Fitting a nanobody to a MaoC-like protein

A surface that mixes charged side chains, exposed backbone and hydrophobic groups poses an awkward problem: a binder must cover the greasy parts while replacing the water it strips from the polar ones. Such a site, on a MaoC-like domain-containing protein from Actinomycetes, was the target here. All structures and binding changes were computed from predicted interfaces, not measured.

Target sequence: MQVGARLPERHITAVNAEHIKQVALVLRDSNPIHFDLEAVAKAGLGDREVNQGGSTMAYVLDLLTEWAGSRAALRTVSCSFRSNVFAGDDVVVGGEVTAITEDAAGALVECTVWAKTNGRRAIQGSATVAVPRRSAG

Starting nanobody: QVQLQESGGGLVQAGGSLRLSCAASERLSDDYLLGWYRQAPGKEREFVATIGGDGLLRYADSVKGRFTISRDNAKNTVYLQMNSLKPEDTAVYYCAAADLLTSGAMDYWGQGTQVTVSS

Computed backbone of the complex, before any changes:
């Protein structure tokens, strides 16, 4: 692993409108932009259901936990949400190693992360992942 | 927690121009979709323009080519440049912000500024 290395991409094919509605129900979020297309249009947000920001963030967290091997390896995650993700969007989640710092338990790896859709970065951010020191074998 | 304050409204003759400003109490550029909305007497509030953190611009059909939304991240301010104004543009104009991390909905609103376009 070296600075500039790319994380394996994670793909979400066609964000599922029914899942958006199910998440709204679980969260008790009555905002109609998650299920009412007229409300989305009236709000000027677009013409499809709006994915919850937490769901889009979860795509990024899934990438990091898969790459790191466990949730416990994630030390920090900080993301900017630059635009909405909509039902039907194809989302590509990726990242790039920006720094590697040694500590007593192994290495701390810093990376940029993103979620891209429609040629735009809906999420741009950074993360720090702890990589344990490996013994011989 | 975001507080929004509009300014720049007033009385203007048809064909004239106005520039509205919206100052925010907190950082806007990272996680907020910003927009302008308007409400004419006896009508529902309607979308005018939005600008995302990624720079994507959206406009209502009724204002395309005449209005321009922009932002100044250093000043935490969003602007609406309104050109070629028509009496039909008479309304209270509201600045709004959506926290894209949480709901993605316009949850934060200013108190509005009156724009009156005389014929």
């Amino acid at each position: 692993m070296q600075v500039g290395a790319r994380l394996p991409e994670r793909h979400i094919t066609a964000v599922n409108a029914e899942h958006i509605k199910q998440v709204a129900l679980v969260l008790r979020d009555s905002n109609p932009i998650h299920f009412d297309l007229e409300a989305v249009a009236k709000a000027g947000l677009g013409d499809r259901e709006v994915n919850q920001g937490g769901s889009t963030m979860a795509y990024v967290l899934d990438l990091l936990t898969e790459w790191a091997g466990s949730r416990a390896a994630l030390r920090t995650v900080s993301c900017s949400f630059r635009s909405n993700v909509f039902a039907g969007d194809d989302v590509v989640v990726g990242g790039e190693v920006t720094a590697i710092t040694e500590d007593a338990a192994g290495a701390l790896v810093e990376c940029t992360v993103w979620a891209k859709t429609n040629g735009r970065r809906a999420i741009q951010g950074s993360a720090t992942v702890a990589v344990p020191r490996r013994s011989a074998g | 927690q975001v507080q929004l304050q509009e300014s720049g409204g007033g009385l203007v003759q048809a064909g004239g121009s106005l520039r509205l400003s919206c100052a925010a109490s907190e950082r806007l550029s990272d996680d907020y979709l910003l927009g302008w909305y308007r409400q004419a007497p006896g009508k529902e509030r309607e979308f005018v323009a939005t600008i995302g953190g990624d720079g994507l611009l959206r406009y209502a059909d009724s204002v395309k080519g005449r209005f321009t939304i922009s932002r100044d991240n250093a000043k935490n301010t969003v602007y609406l440049q309104m050109n070629s104004l028509k009496p039909e543009d008479t309304a209270v104009y509201y600045c709004a912000a959506a926290d894209l991390l949480t709901s993605g909905a316009m949850d934060y609103w200013g108190q509005g500024t009156q724009v009156t376009v005389s014929s």

Numbering is sequential along each chain and follows no antibody scheme. Initially, the nanobody's binding loops (CDR1, CDR2 and CDR3) gathered around target F81, R82 and S83, while its framework met target K42, A43 and G44. Each mutant was built on the running best and compared with it.

1. In the model, L33Y with G53F rendered the binder less sticky toward the target. L33 in CDR1 had only grazed target L45 and N84, while the backbone of G53 in CDR2 had hydrogen-bonded to target R82. The mutant could not be placed reliably. The added rings may have crowded the interface, but their effects were inseparable. Neither was kept.

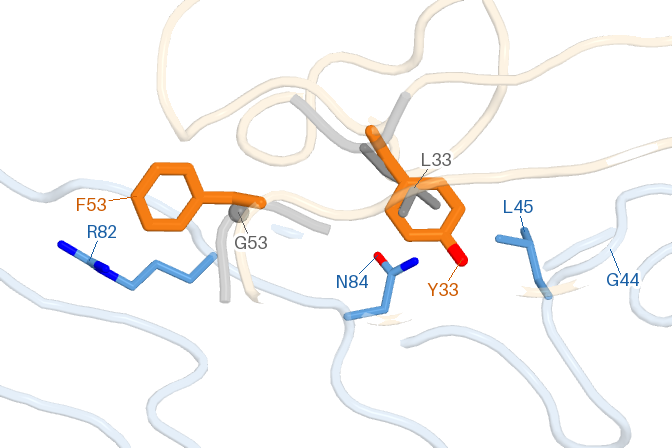
Binder mutations L33Y and G53F near target G44, L45, R82 and N84, with old side chains gray, new ones orange and target residues blue. Only one of the repeated predictions is pictured each time, with dashes for its possible hydrogen bonds; only those that persist from model to model count as bonds in the text.

2. The L101V mutant showed essentially unchanged predicted binding. Like leucine, valine at this CDR3 position rested against target F81. A backbone hydrogen bond to target G54 disappeared, while binder D31 gained packing against F81. A smaller hydrophobic side chain apparently sufficed, but the starting design remained the running best.

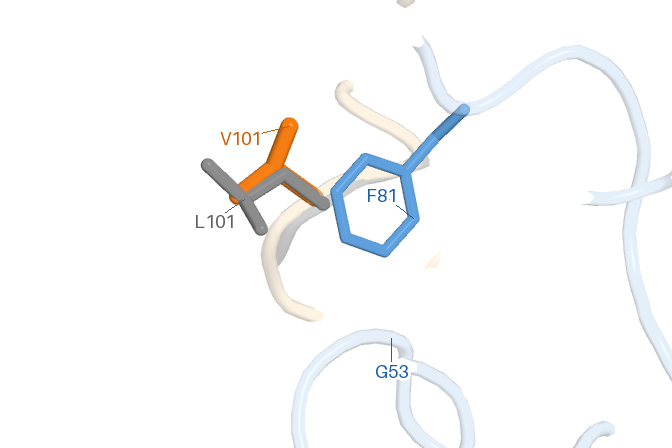
Binder L101V beside target G53 and F81.

3. For the D54G and L101D mutant, predicted binding was weaker than that of the running best. D54 in CDR2 had hydrogen-bonded to target R82, S83 and R120, and L101 had touched target F81. No dependable pose emerged. Either removing the CDR2 side chain or putting a charge beside phenylalanine could have been costly, and both mutations were dropped.

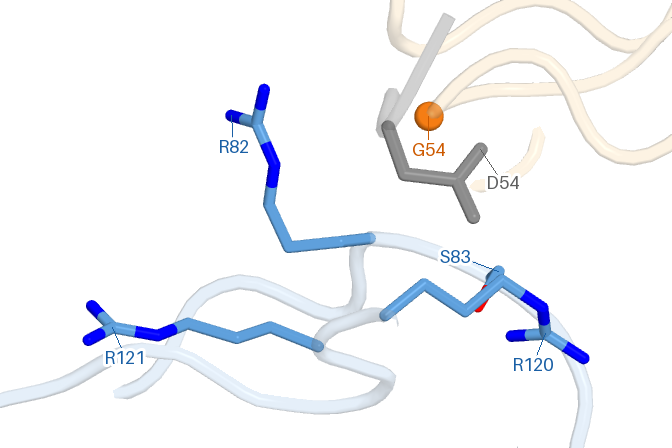
Binder D54G with target R82, S83, R120 and R121.

4. G53R with A105H was predicted to make the binder less sticky. Binder G53 had bonded to the backbone of target R82, while A105 in CDR3 had brushed target N31 and I33. Both replacements needed more room, although without a trustworthy pose, crowding remained a guess. The starting design stayed.

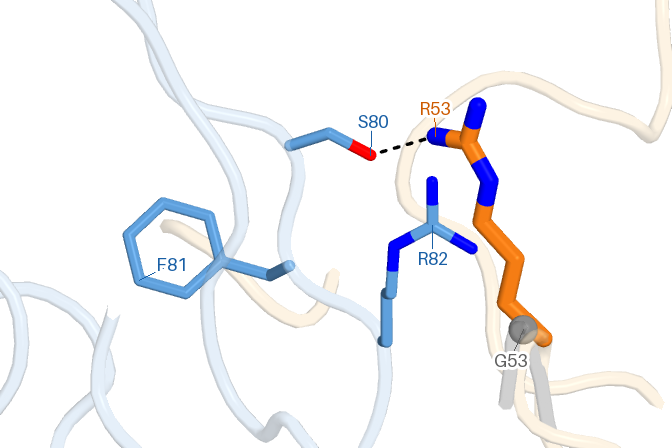
Binder G53R alongside target S80, F81 and R82.

5. The S103Q mutant showed better predicted binding. Serine in CDR3 had scarcely reached target I33 and H34, whereas glutamine lay against target V50, Q52, G53 and N84 and hydrogen-bonded to N84. Its extra length plausibly brought an amide to a partner beyond serine's reach. Elsewhere, binder D31 gained a hydrogen bond to target S80, and binder D54 lost its backbone bond to target R120. S103Q was carried forward.

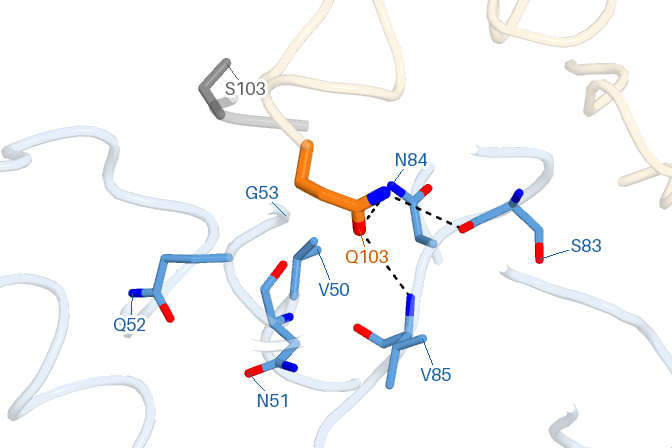
Binder S103Q among target V50, Q52, G53, S83 and N84.

6. With T50Q and L101T, computed binding was far weaker than that of the running best. T50 in CDR2 had lightly touched target G44, and L101 had leaned on target F81. The mutant's placement was uncertain. Since valine had been tolerated at 101, the similarly shaped threonine might have been too polar, but glutamine might equally have been too large at 50. Both were discarded.

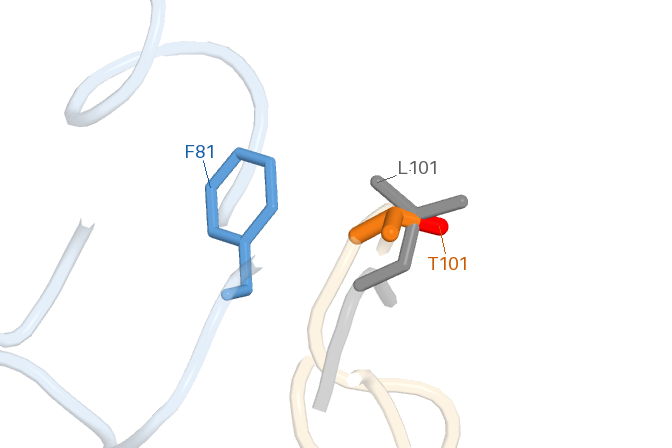
Binder L101T next to target F81.

7. G53D with G104N rendered the modelled binder far less sticky. Binder G53 had shared a backbone hydrogen bond with target R82, and G104 in CDR3 had skimmed target N31 and I33. Glycine permits close approaches and unusual backbone angles, which either mutation could have prevented. No reliable pose was available to settle this, and neither was retained.

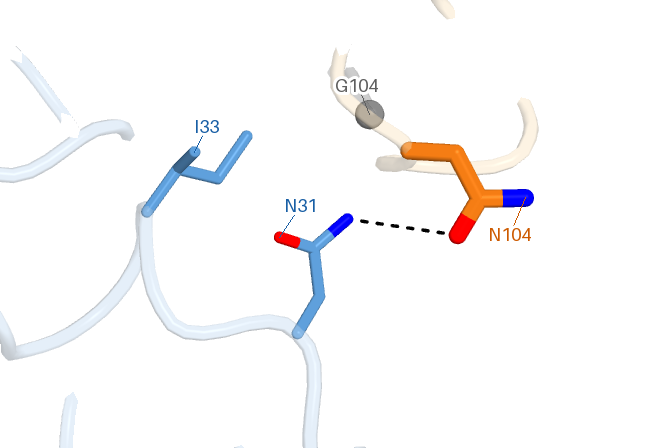
Binder G104N near target N31 and I33.

8. The D31L mutant showed much poorer predicted binding. This CDR1 aspartate had packed against target S80 and hydrogen-bonded to both S80 and the backbone of target F81. Leucine has a similar branched shape, but its side chain cannot form hydrogen bonds. Although the mutant could not be positioned confidently, the result suggested that polarity mattered here. D31 stayed.

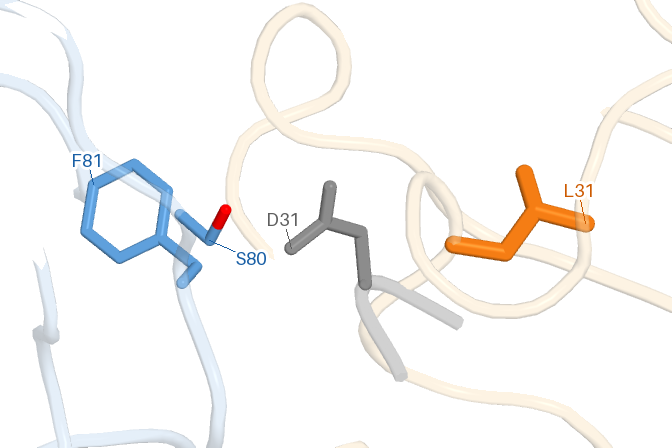
Binder D31L beside target S80 and F81.

9. For the D54T mutant, predicted binding was far weaker than that of the running best. Binder D54 had bonded to the backbone of target R82, hydrogen-bonded to target S83 and formed a salt bridge with target R120. Threonine's contacts were unresolved, but losing a negative charge near two arginines was a likely cost, and branching close to the backbone may have added strain. The aspartate was retained.

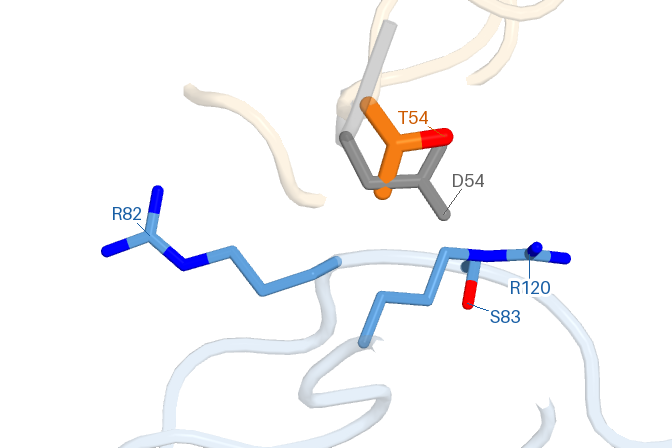
Binder D54T with target R82, S83 and R120.

10. G53E was predicted to leave the binder far less sticky. Glycine's backbone bond to target R82 gave way to an unresolved interface. Phenylalanine, arginine and aspartate had each come with a second mutation, so glutamate isolated this binder position. Setbacks across such different chemistries pointed to limited space or backbone geometry more than charge. Glycine stayed.

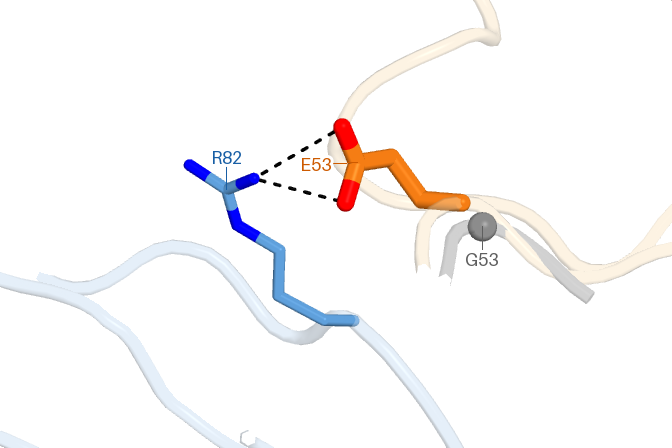
Binder G53E next to target R82.

11. The R58I and L101M mutant showed poorer computed binding. Isoleucine in CDR2 still touched target L45, and methionine still touched target F81. Binder T50 gained a hydrogen bond to the backbone of target G44, but binder Q103 lost its bond to target N84. That loss may have contributed, although it could not be assigned to either mutation. Both were set aside.

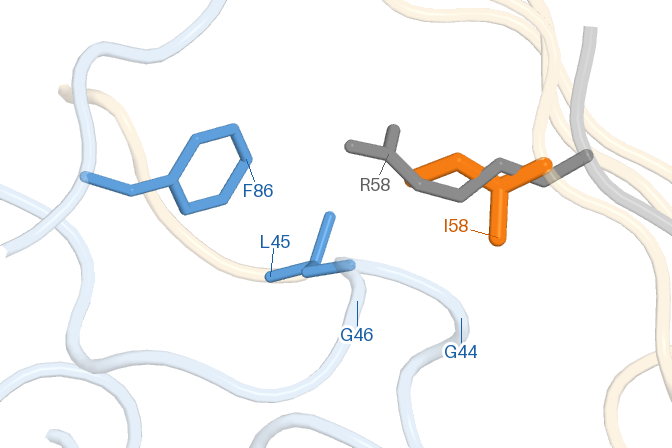
Binder R58I among target G44, L45, G46 and F86.

12. With G52Y and L56F, predicted binding was far stronger than that of the running best. In CDR2, G52 had hardly met target R82, whereas tyrosine covered target S83 and N84 and hydrogen-bonded to N84. Phenylalanine kept leucine's contact with target R120, where a ring could favor the positive charge. Binder D31 gained a salt bridge to target R82, T50 a hydrogen bond to target G44, and R58 contact with target G46. Meanwhile, binder D31, G53 and D54 lost bonds to the target backbone, so those were apparently replaceable. Both mutations were carried forward, their separate contributions unknown.

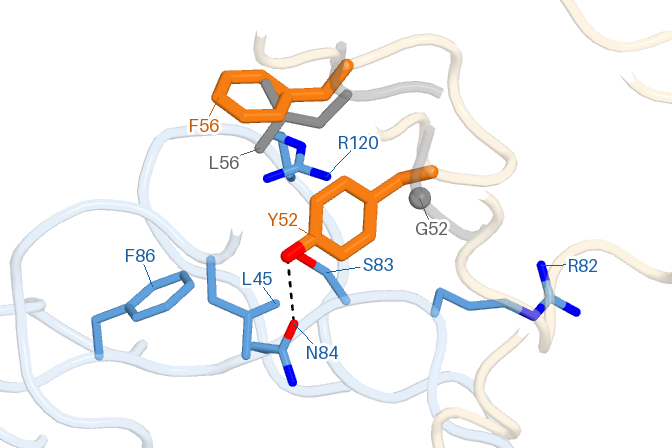
Binder G52Y and L56F with target R82, S83, N84 and R120.

13. In the model, S29D with L57A made the binder stickier toward the target. Neither position 29 in CDR1 nor 57 in CDR2 touched the target consistently, before or after. Binder T50 gained packing against target G44, and binder Q103 lost packing against target N84. These shifts did not explain the improvement. The pair joined the running best.

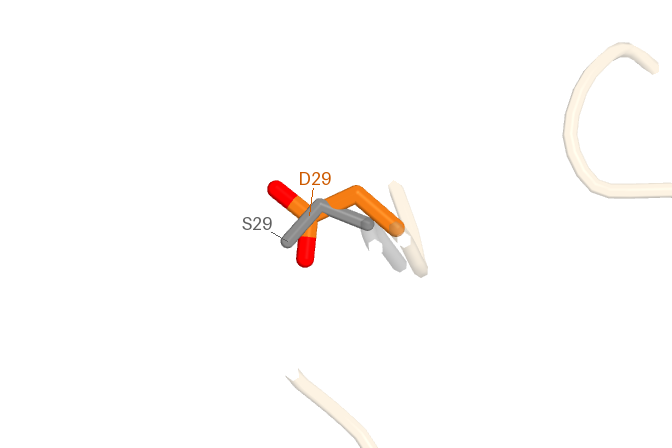
Binder S29D, with no target residue close enough to be drawn.

14. The F56I and L101S mutant showed much poorer predicted binding. Isoleucine still met target R120 and serine still met target F81, but packing was lost between binder T50 and target G44, binder L100 and target S83, and binder Q103 and target F81. Binder D31 gained packing against target S80. Removing the ring, making position 101 small and polar, or both may have loosened the fit. Neither mutation was kept.

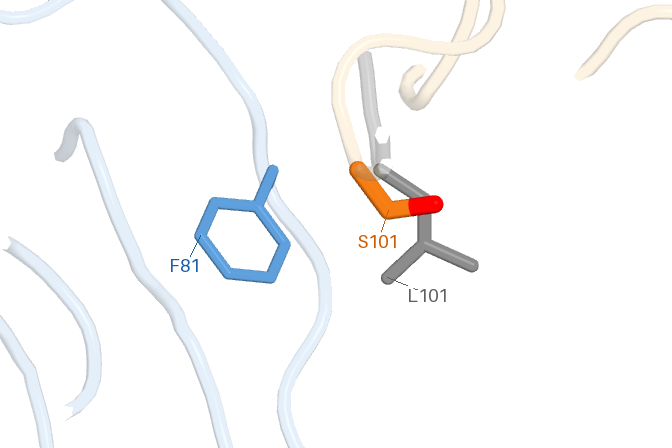
Binder L101S beside target F81.

15. For the R58F and Q103S mutant, computed binding was far weaker than that of the running best. Glutamine had touched target G53 and F81 and hydrogen-bonded to target N84 and the S83 backbone, whereas serine made no lasting contact. Phenylalanine lay against target G44 and G46, where arginine had met L45 and G46. Binder Y52 and G53 gained bonds to the target backbone, but D31 lost its salt bridge to target R82. Mutant 5 made glutamine's removal a likely cause, though R58F may have contributed. Both were rejected.

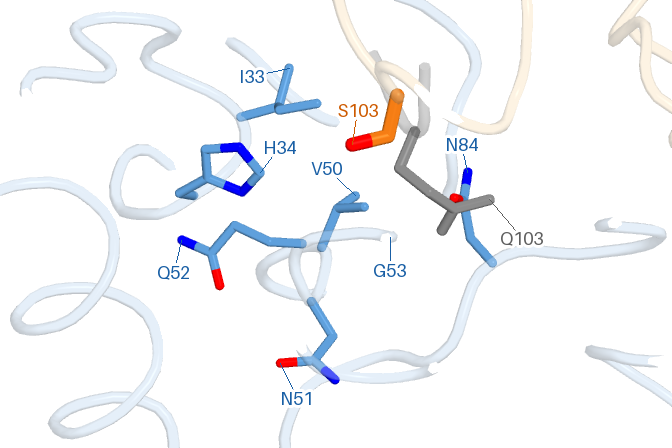
Binder Q103S among target I33, H34, V50, G53 and N84.

The overall best was mutant 13, which carried S29D, G52Y, L56F, L57A and S103Q. Its interface was modelled with confidence, and its predicted binding was far stronger than that of the starting nanobody.

Final sequence: QVQLQESGGGLVQAGGSLRLSCAASERLDDDYLLGWYRQAPGKEREFVATIYGDGFARYADSVKGRFTISRDNAKNTVYLQMNSLKPEDTAVYYCAAADLLTQGAMDYWGQGTQVTVSS

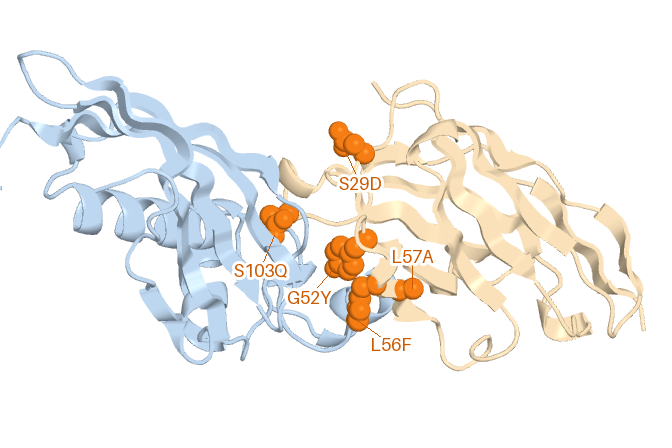
The whole final complex, with the target pale blue, the binder pale orange and side chains that differ from the start shown as orange spheres.

The predictions favored a binder that engaged the target's F81 to N84 stretch through both packing and hydrogen bonds. A long polar side chain, glutamine, suited binder position 103, and the aromatic pair Y52 and F56 suited target N84 and R120. Aspartates at binder 31 and 54 complemented target R82 and R120, with binder D30 also pairing with R82. Hydrophobic binder L100 and L101 covered target F81, and valine was tolerated at 101. Binder Y37, E44, F47, T50 and R58 held target K42 to G46, although none was tested alone.

The predictions most clearly disfavored giving up the binder's aspartates, as in D31L and D54T, or replacing its glycine, as in G53E. Polar residues at binder 101 also looked best avoided, but that evidence came only from paired mutations.